# Designing a nanobody against a DUF503 protein

The target was a DUF503 domain-containing protein from an Omnitrophica bacterium, and the sequence used may represent one domain of it.

Target sequence: MFIGYLKVDIYIPYCHSLKEKRQIIARIKERLRNKFNVSVAEKPSDKWQRSELSFVCVNYTKSCLDEIMLKIEEYIRFHNDLHILDTQKEIL

Starting nanobody (VHH): QVQLQESGGGLVQPGGSLRLSCAASGTASVSNDMGWYRQAPGKERELVASIFSDGDTEYAESVEGRFTISRDNVKNTLYLQMNSLKPEDTAMYYCRDVFEDSWGQGTQVTVSS

Residues are numbered sequentially along each chain, not by an antibody scheme. The target's site included the helical residues Arg27, Arg31, Lys35, Lys71, Glu74, Tyr75 and Phe78, and the loop residues Tyr14, Phe36, His79, Asn80 and Asp81.

All structures and binding outcomes here were computed, and none was measured. Each mutant was made from the running best, initially the starting nanobody, and compared with it.

## 1. Aspartate 33 to tryptophan

In the binder's CDR1, Asp33 formed a salt bridge with the target's Lys35 and lay against Tyr75 and Phe78. Mutating it to tryptophan made the modelled interaction far weaker, and the mutation was dropped.

The mutant could not be placed reliably on the target. Tryptophan removed the charge that paired with Lys35 and probably added more bulk than the space allowed.

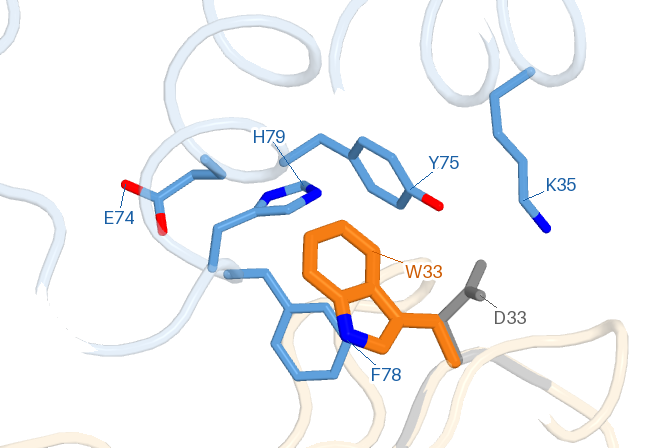
Aspartate 33 to tryptophan, overlaid on the earlier pose near target Lys35, Tyr75 and Phe78, with the old side chain gray, the new one orange and target residues blue. Only one of the repeated predictions is pictured each time, with dashes for its possible hydrogen bonds; the text follows the consensus of the predictions, so the two can differ.

## 2. Phenylalanine 99 to leucine

Phe99, in CDR3, rested against the target's Phe36, Lys71 and Tyr75. With leucine there, predicted affinity increased, and this mutant became the running best.

Leu99 kept the Tyr75 contact and touched Lys35 in place of Phe36 and Lys71. A smaller, nonaromatic side chain may have fitted this patch more easily while remaining hydrophobic.

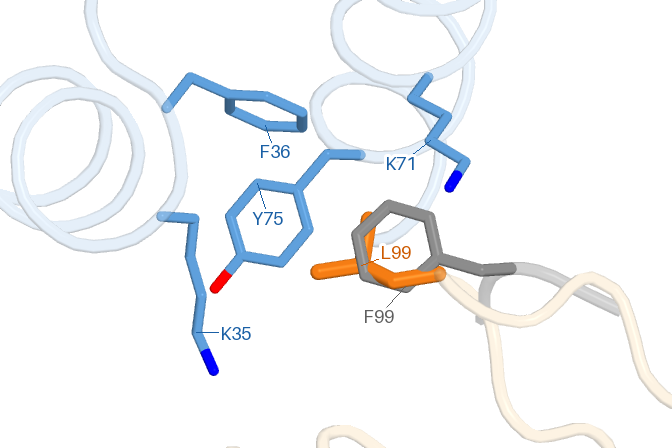
Phenylalanine 99 to leucine, with target Lys35, Phe36, Lys71 and Tyr75.

## 3. Serine 50 to leucine and isoleucine 51 to valine

Both mutations lay in CDR2. Ser50 sat against the target's Phe78 and hydrogen-bonded to its backbone and to Asn80, while Ile51 only grazed Phe78. Predicted affinity decreased sharply, and neither mutation was kept.

No dependable pose emerged. Leucine is larger than serine and lacks its hydroxyl, making it the likelier cause, although the paired mutations could not be separated.

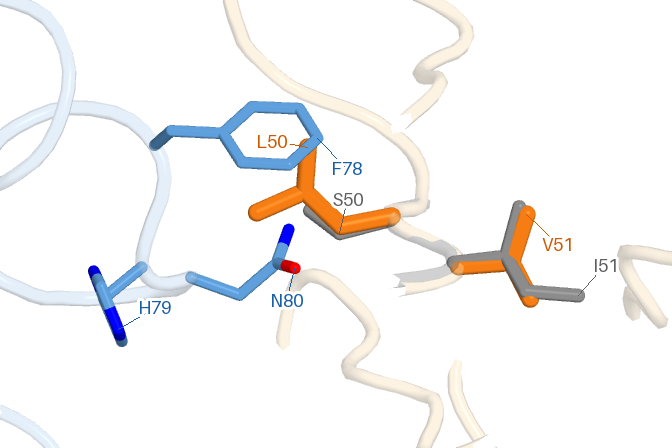
Serine 50 to leucine and isoleucine 51 to valine, overlaid on the earlier pose near target Phe78, His79 and Asn80.

## 4. Tyrosine 59 to histidine

Tyr59 of CDR2 had only marginal contact with the target's Asn80 and Asp81. The modelled interaction got stronger with histidine, which joined Leu99 in the running best.

His59 touched the same residues just as lightly, so the contacts did not explain the gain.

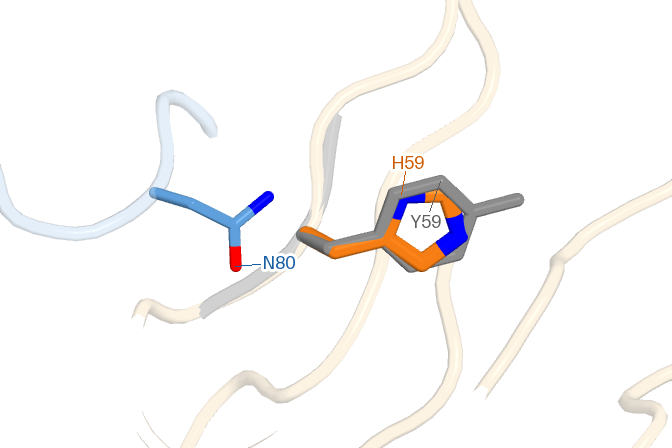
Tyrosine 59 to histidine, with target Asn80.

## 5. Aspartate 54 to histidine

Asp54, in CDR2, made a salt bridge with the target's Arg31. Histidine brought a large decrease in predicted affinity, so aspartate stayed.

His54 lay against Arg27 instead. The binder's Asp33 switched from Lys35 to Arg31 and lost a hydrogen bond to Tyr75, while its Glu58 came close to the target's like-charged Asp81. Removing an acid from this basic surface apparently upset the wider pattern of charge pairs.

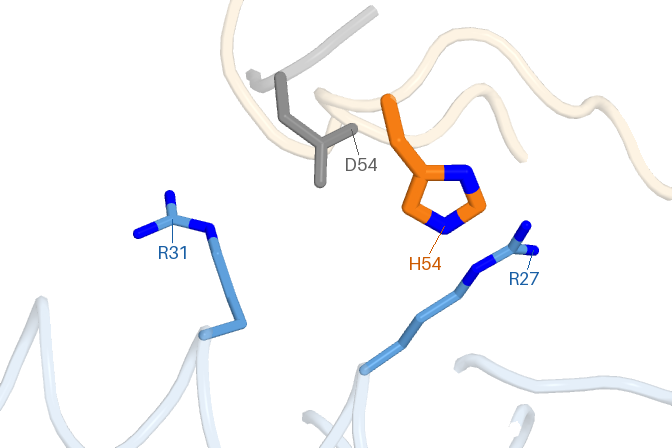
Aspartate 54 to histidine, with target Arg27 and Arg31.

## 6. Serine 53 to tyrosine

The neighboring CDR2 residue, Ser53, hydrogen-bonded to the target's Lys35. When it became tyrosine, the modelled interaction got weaker, and the running best was unchanged.

Tyr53 leaned on Arg27 and Arg31, giving up the bond to Lys35. The binder's Asp33 again moved to Arg31, and its Phe52 traded Arg31 and Tyr75 for Arg27. Tyrosine retained a hydroxyl, but probably held it too far out to do serine's job.

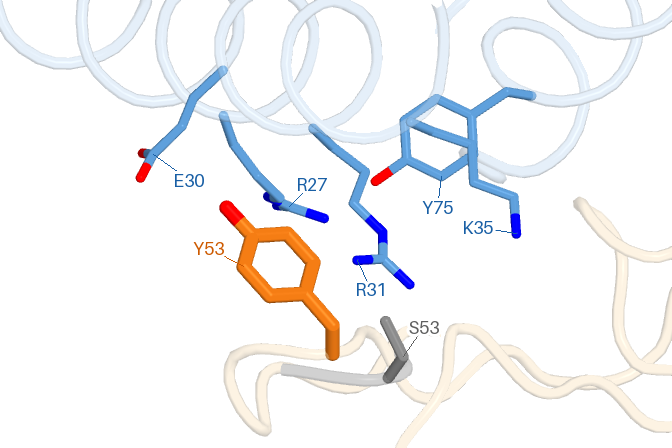
Serine 53 to tyrosine, with target Arg27, Arg31, Lys35 and Tyr75.

## 7. Phenylalanine 52 to arginine

The ring of Phe52, in CDR2, nestled among the target's Arg31, Tyr75, Phe78 and His79. Arginine left the modelled interaction much weaker and was not carried forward.

The mutant's position on the target was uncertain. The likely costs were the loss of a ring suited to aromatic neighbors and the arrival of a positive charge beside Arg31.

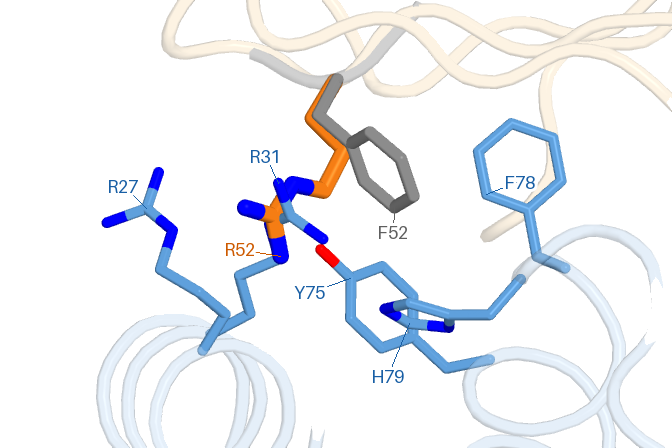
Phenylalanine 52 to arginine, overlaid on the earlier pose near target Arg31, Tyr75, Phe78 and His79.

## 8. Glycine 35 to asparagine and phenylalanine 52 to tryptophan

The binder's Gly35, in CDR1, just brushed the target's Phe78, while Phe52 lay among Arg31, Tyr75, Phe78 and His79. Together the mutations decreased predicted affinity greatly, and both were discarded.

No trustworthy complex was obtained. Tryptophan preserved aromatic character but enlarged the ring, and asparagine added a side chain where there had been none. Either could have crowded Phe78.

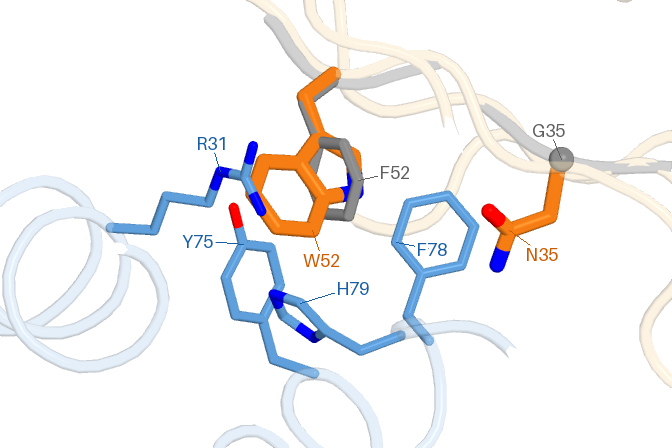
Glycine 35 to asparagine and phenylalanine 52 to tryptophan, overlaid on the earlier pose near target Arg31, Tyr75, Phe78 and His79.

## 9. Isoleucine 51 to asparagine and glutamate 58 to glutamine

Within CDR2, Ile51 skimmed the target's Phe78, while Glu58 formed a salt bridge with Arg31 and both lay against and hydrogen-bonded to Asn80. Predicted affinity increased, and both mutations entered the running best.

Asn51 remained peripheral. Gln58 lost the salt bridge, but kept a hydrogen bond to Asn80's backbone and gained one to Asp81. Elsewhere, the binder's Leu99 reached Phe36, its Phe52 left Tyr75, and its Ala60 and Glu61 lost backbone hydrogen bonds to Asn80 and Asp81. A neutral amide plausibly suited the acidic Asp81 better than a carboxylate did, but neither mutation was tested alone.

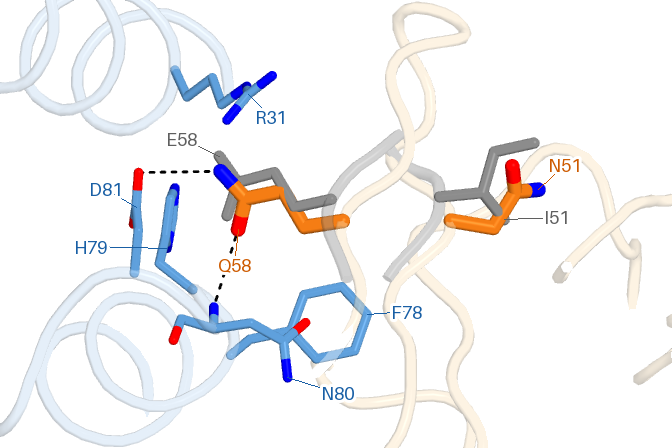
Isoleucine 51 to asparagine and glutamate 58 to glutamine, with target Arg31, Phe78, Asn80 and Asp81.

## 10. Phenylalanine 52 to isoleucine

The binder's Phe52 now contacted the target's Arg31, Phe78 and His79. With isoleucine in its place, the modelled interaction got far weaker, so phenylalanine remained.

Ile52 touched Arg27 and His79, but not Arg31 or Phe78. The binder's Asp33 swapped Lys35 for Arg31, and its Ser50 lost the hydrogen bond to Asn80. Since both isoleucine and arginine had fared poorly, the position seemed to need phenylalanine's flat shape as well as its hydrophobicity.

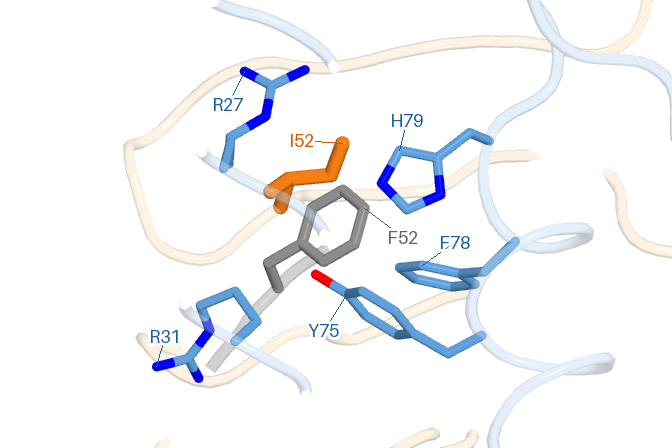
Phenylalanine 52 to isoleucine, with target Arg27, Arg31, Phe78 and His79.

## 11. Glycine 35 to phenylalanine and phenylalanine 52 to glutamate

The binder's Gly35 lay at the edge of the target's Phe78, and Phe52 met that ring along with Arg31 and His79. A steep decrease in predicted affinity followed, and the pair was set aside.

The mutant had no well-defined binding position. Glutamate might have paired with Arg31, but could not replace an aromatic surface, and a ring at position 35 may not have had room. Their separate effects remained unknown.

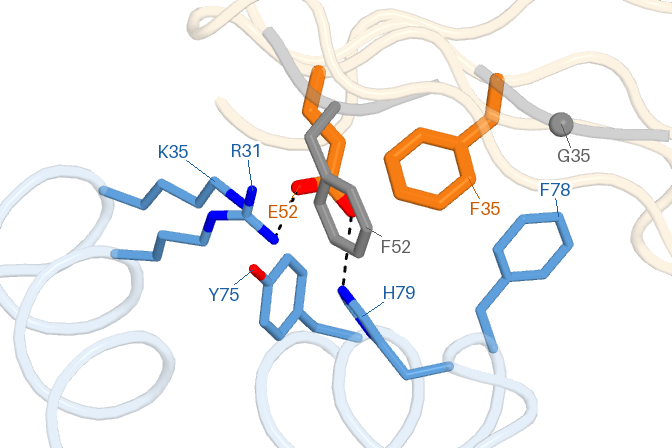
Glycine 35 to phenylalanine and phenylalanine 52 to glutamate, overlaid on the earlier pose near target Arg31, Phe78 and His79.

## 12. Valine 98 to glycine

Val98, in CDR3, pressed against the target's Glu74 and Phe78. Glycine weakened the modelled interaction greatly, and valine was retained.

Gly98 kept only a faint contact with Phe78. The binder's Ser53 lost its bond to Lys35, its Leu99 left Phe36, and its Asp101 approached the like-charged Glu74. Removing the side chain probably uncovered hydrophobic surface and loosened the loop.

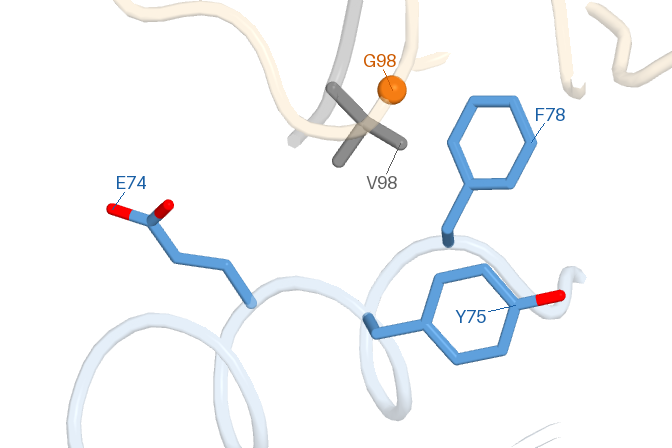
Valine 98 to glycine, with target Glu74, Tyr75 and Phe78.

## 13. Asparagine 51 to arginine

Asn51 of CDR2 made only glancing contact with the target's Phe78. Predicted affinity was about the same with arginine, and the running best kept asparagine.

Arg51 was equally remote. Tolerance of such different side chains suggested that this position contributed little directly. That pointed toward Gln58 as the source of the gain in mutant 9, without proving it.

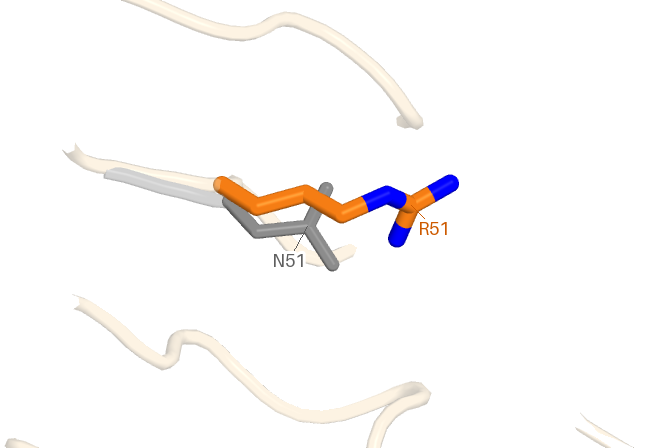
Asparagine 51 to arginine, with no target residue close enough to be drawn.

## 14. Glutamate 100 to glutamine

Glu100, in CDR3, had no persistent contact with the target. Changing it to glutamine left the modelled interaction essentially unchanged, and the mutation was not adopted.

Gln100 made no lasting contact either. The same substitution had altered pairings at position 58, but here the charge apparently had no partner to attract or repel.

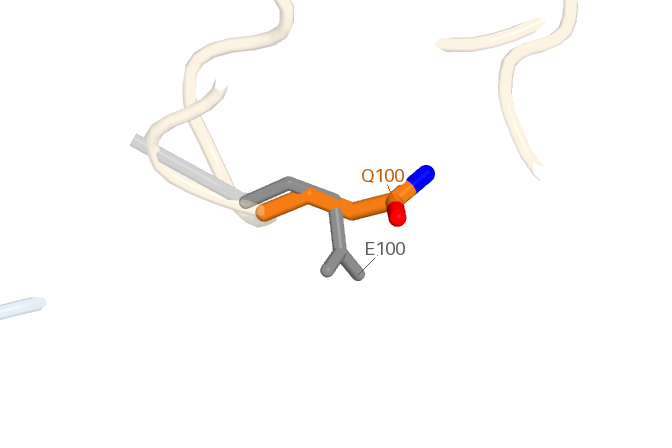
Glutamate 100 to glutamine, with no target residue near enough to be shown.

## 15. Serine 50 to tyrosine

Ser50 of CDR2 still rested on the target's Phe78, hydrogen-bonding to its backbone and to Asn80. Tyrosine decreased predicted affinity by a wide margin, so serine stayed.

As with the mutant carrying leucine here, no convincing pose was found. Both replacements were larger than serine, suggesting a tight space in which a hydroxyl helped only on a short side chain.

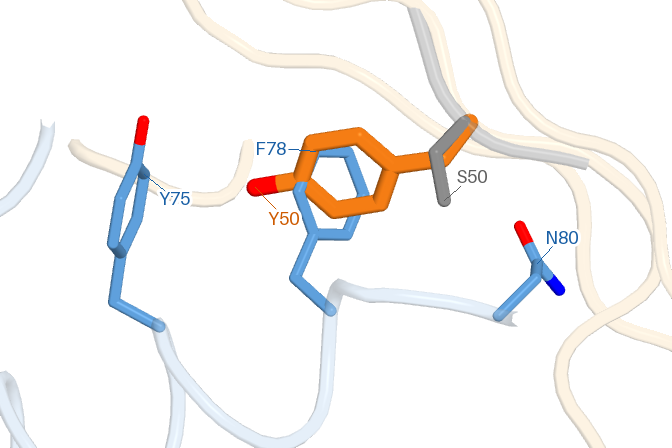
Serine 50 to tyrosine, overlaid on the earlier pose near target Tyr75, Phe78 and Asn80.

## 16. Leucine 99 to methionine

Leu99, in CDR3, touched the target's Lys35, Phe36 and Tyr75. With methionine, predicted affinity held roughly steady, and leucine was kept.

Met99 retained Phe36 and Tyr75 but lost Lys35, while the binder's Val98 gained contact with Tyr75. This patch seemed to accept either aliphatic side chain more readily than the original rigid ring.

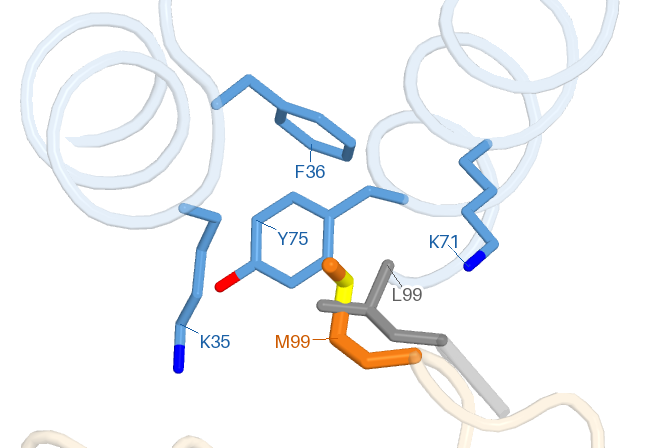
Leucine 99 to methionine, with target Lys35, Phe36, Lys71 and Tyr75.

## The overall best and what the target wanted

Mutant 9 was the overall best, with a confidently modelled interface and far higher predicted affinity than the start. It carried isoleucine 51 to asparagine, glutamate 58 to glutamine, tyrosine 59 to histidine and phenylalanine 99 to leucine.

Final nanobody: QVQLQESGGGLVQPGGSLRLSCAASGTASVSNDMGWYRQAPGKERELVASNFSDGDTQHAESVEGRFTISRDNVKNTLYLQMNSLKPEDTAMYYCRDVLEDSWGQGTQVTVSS

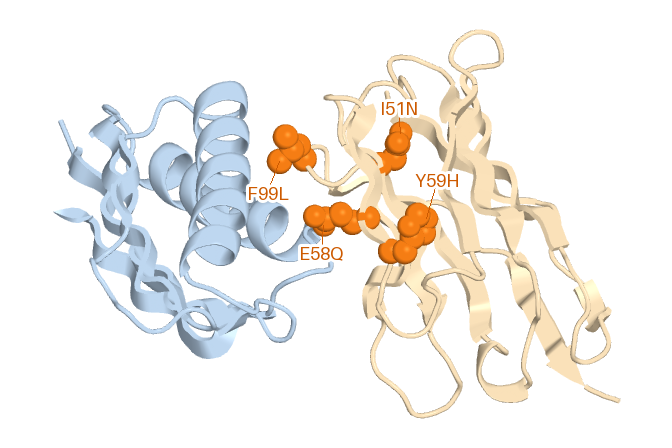
The whole final complex, with the target pale blue, the binder pale orange and the side chains that differ from the start as orange spheres.

The predictions favored a close fit around the target's Phe78, supplied by the binder's aromatic Phe52, small polar Ser50 and compact hydrophobic Val98. Beside the target's Phe36 and Tyr75, they preferred leucine or methionine at binder position 99.

On the target's basic surface, they favored acids and a short hydrogen-bonding side chain: the binder's Asp33 and Ser53 for Lys35, and its Asp54 for Arg31. The binder's Asp56 and Arg96 also paired with Arg31 and Glu74, respectively, but were never mutated. Near the target's Asn80 and Asp81, the models favored histidine at binder position 59 and, less certainly, neutral glutamine at 58. Binder positions 51 and 100 tolerated change.

The predictions argued against adding bulk at binder positions 33, 50 and 53, removing the acid at 54, replacing Phe52 or stripping the side chain from Val98. Enlarging Gly35 remained suspect, but was never tested alone. New contact with the target's Arg27 was no compensation, since predicted affinity decreased whenever it appeared and Asp33 left Lys35.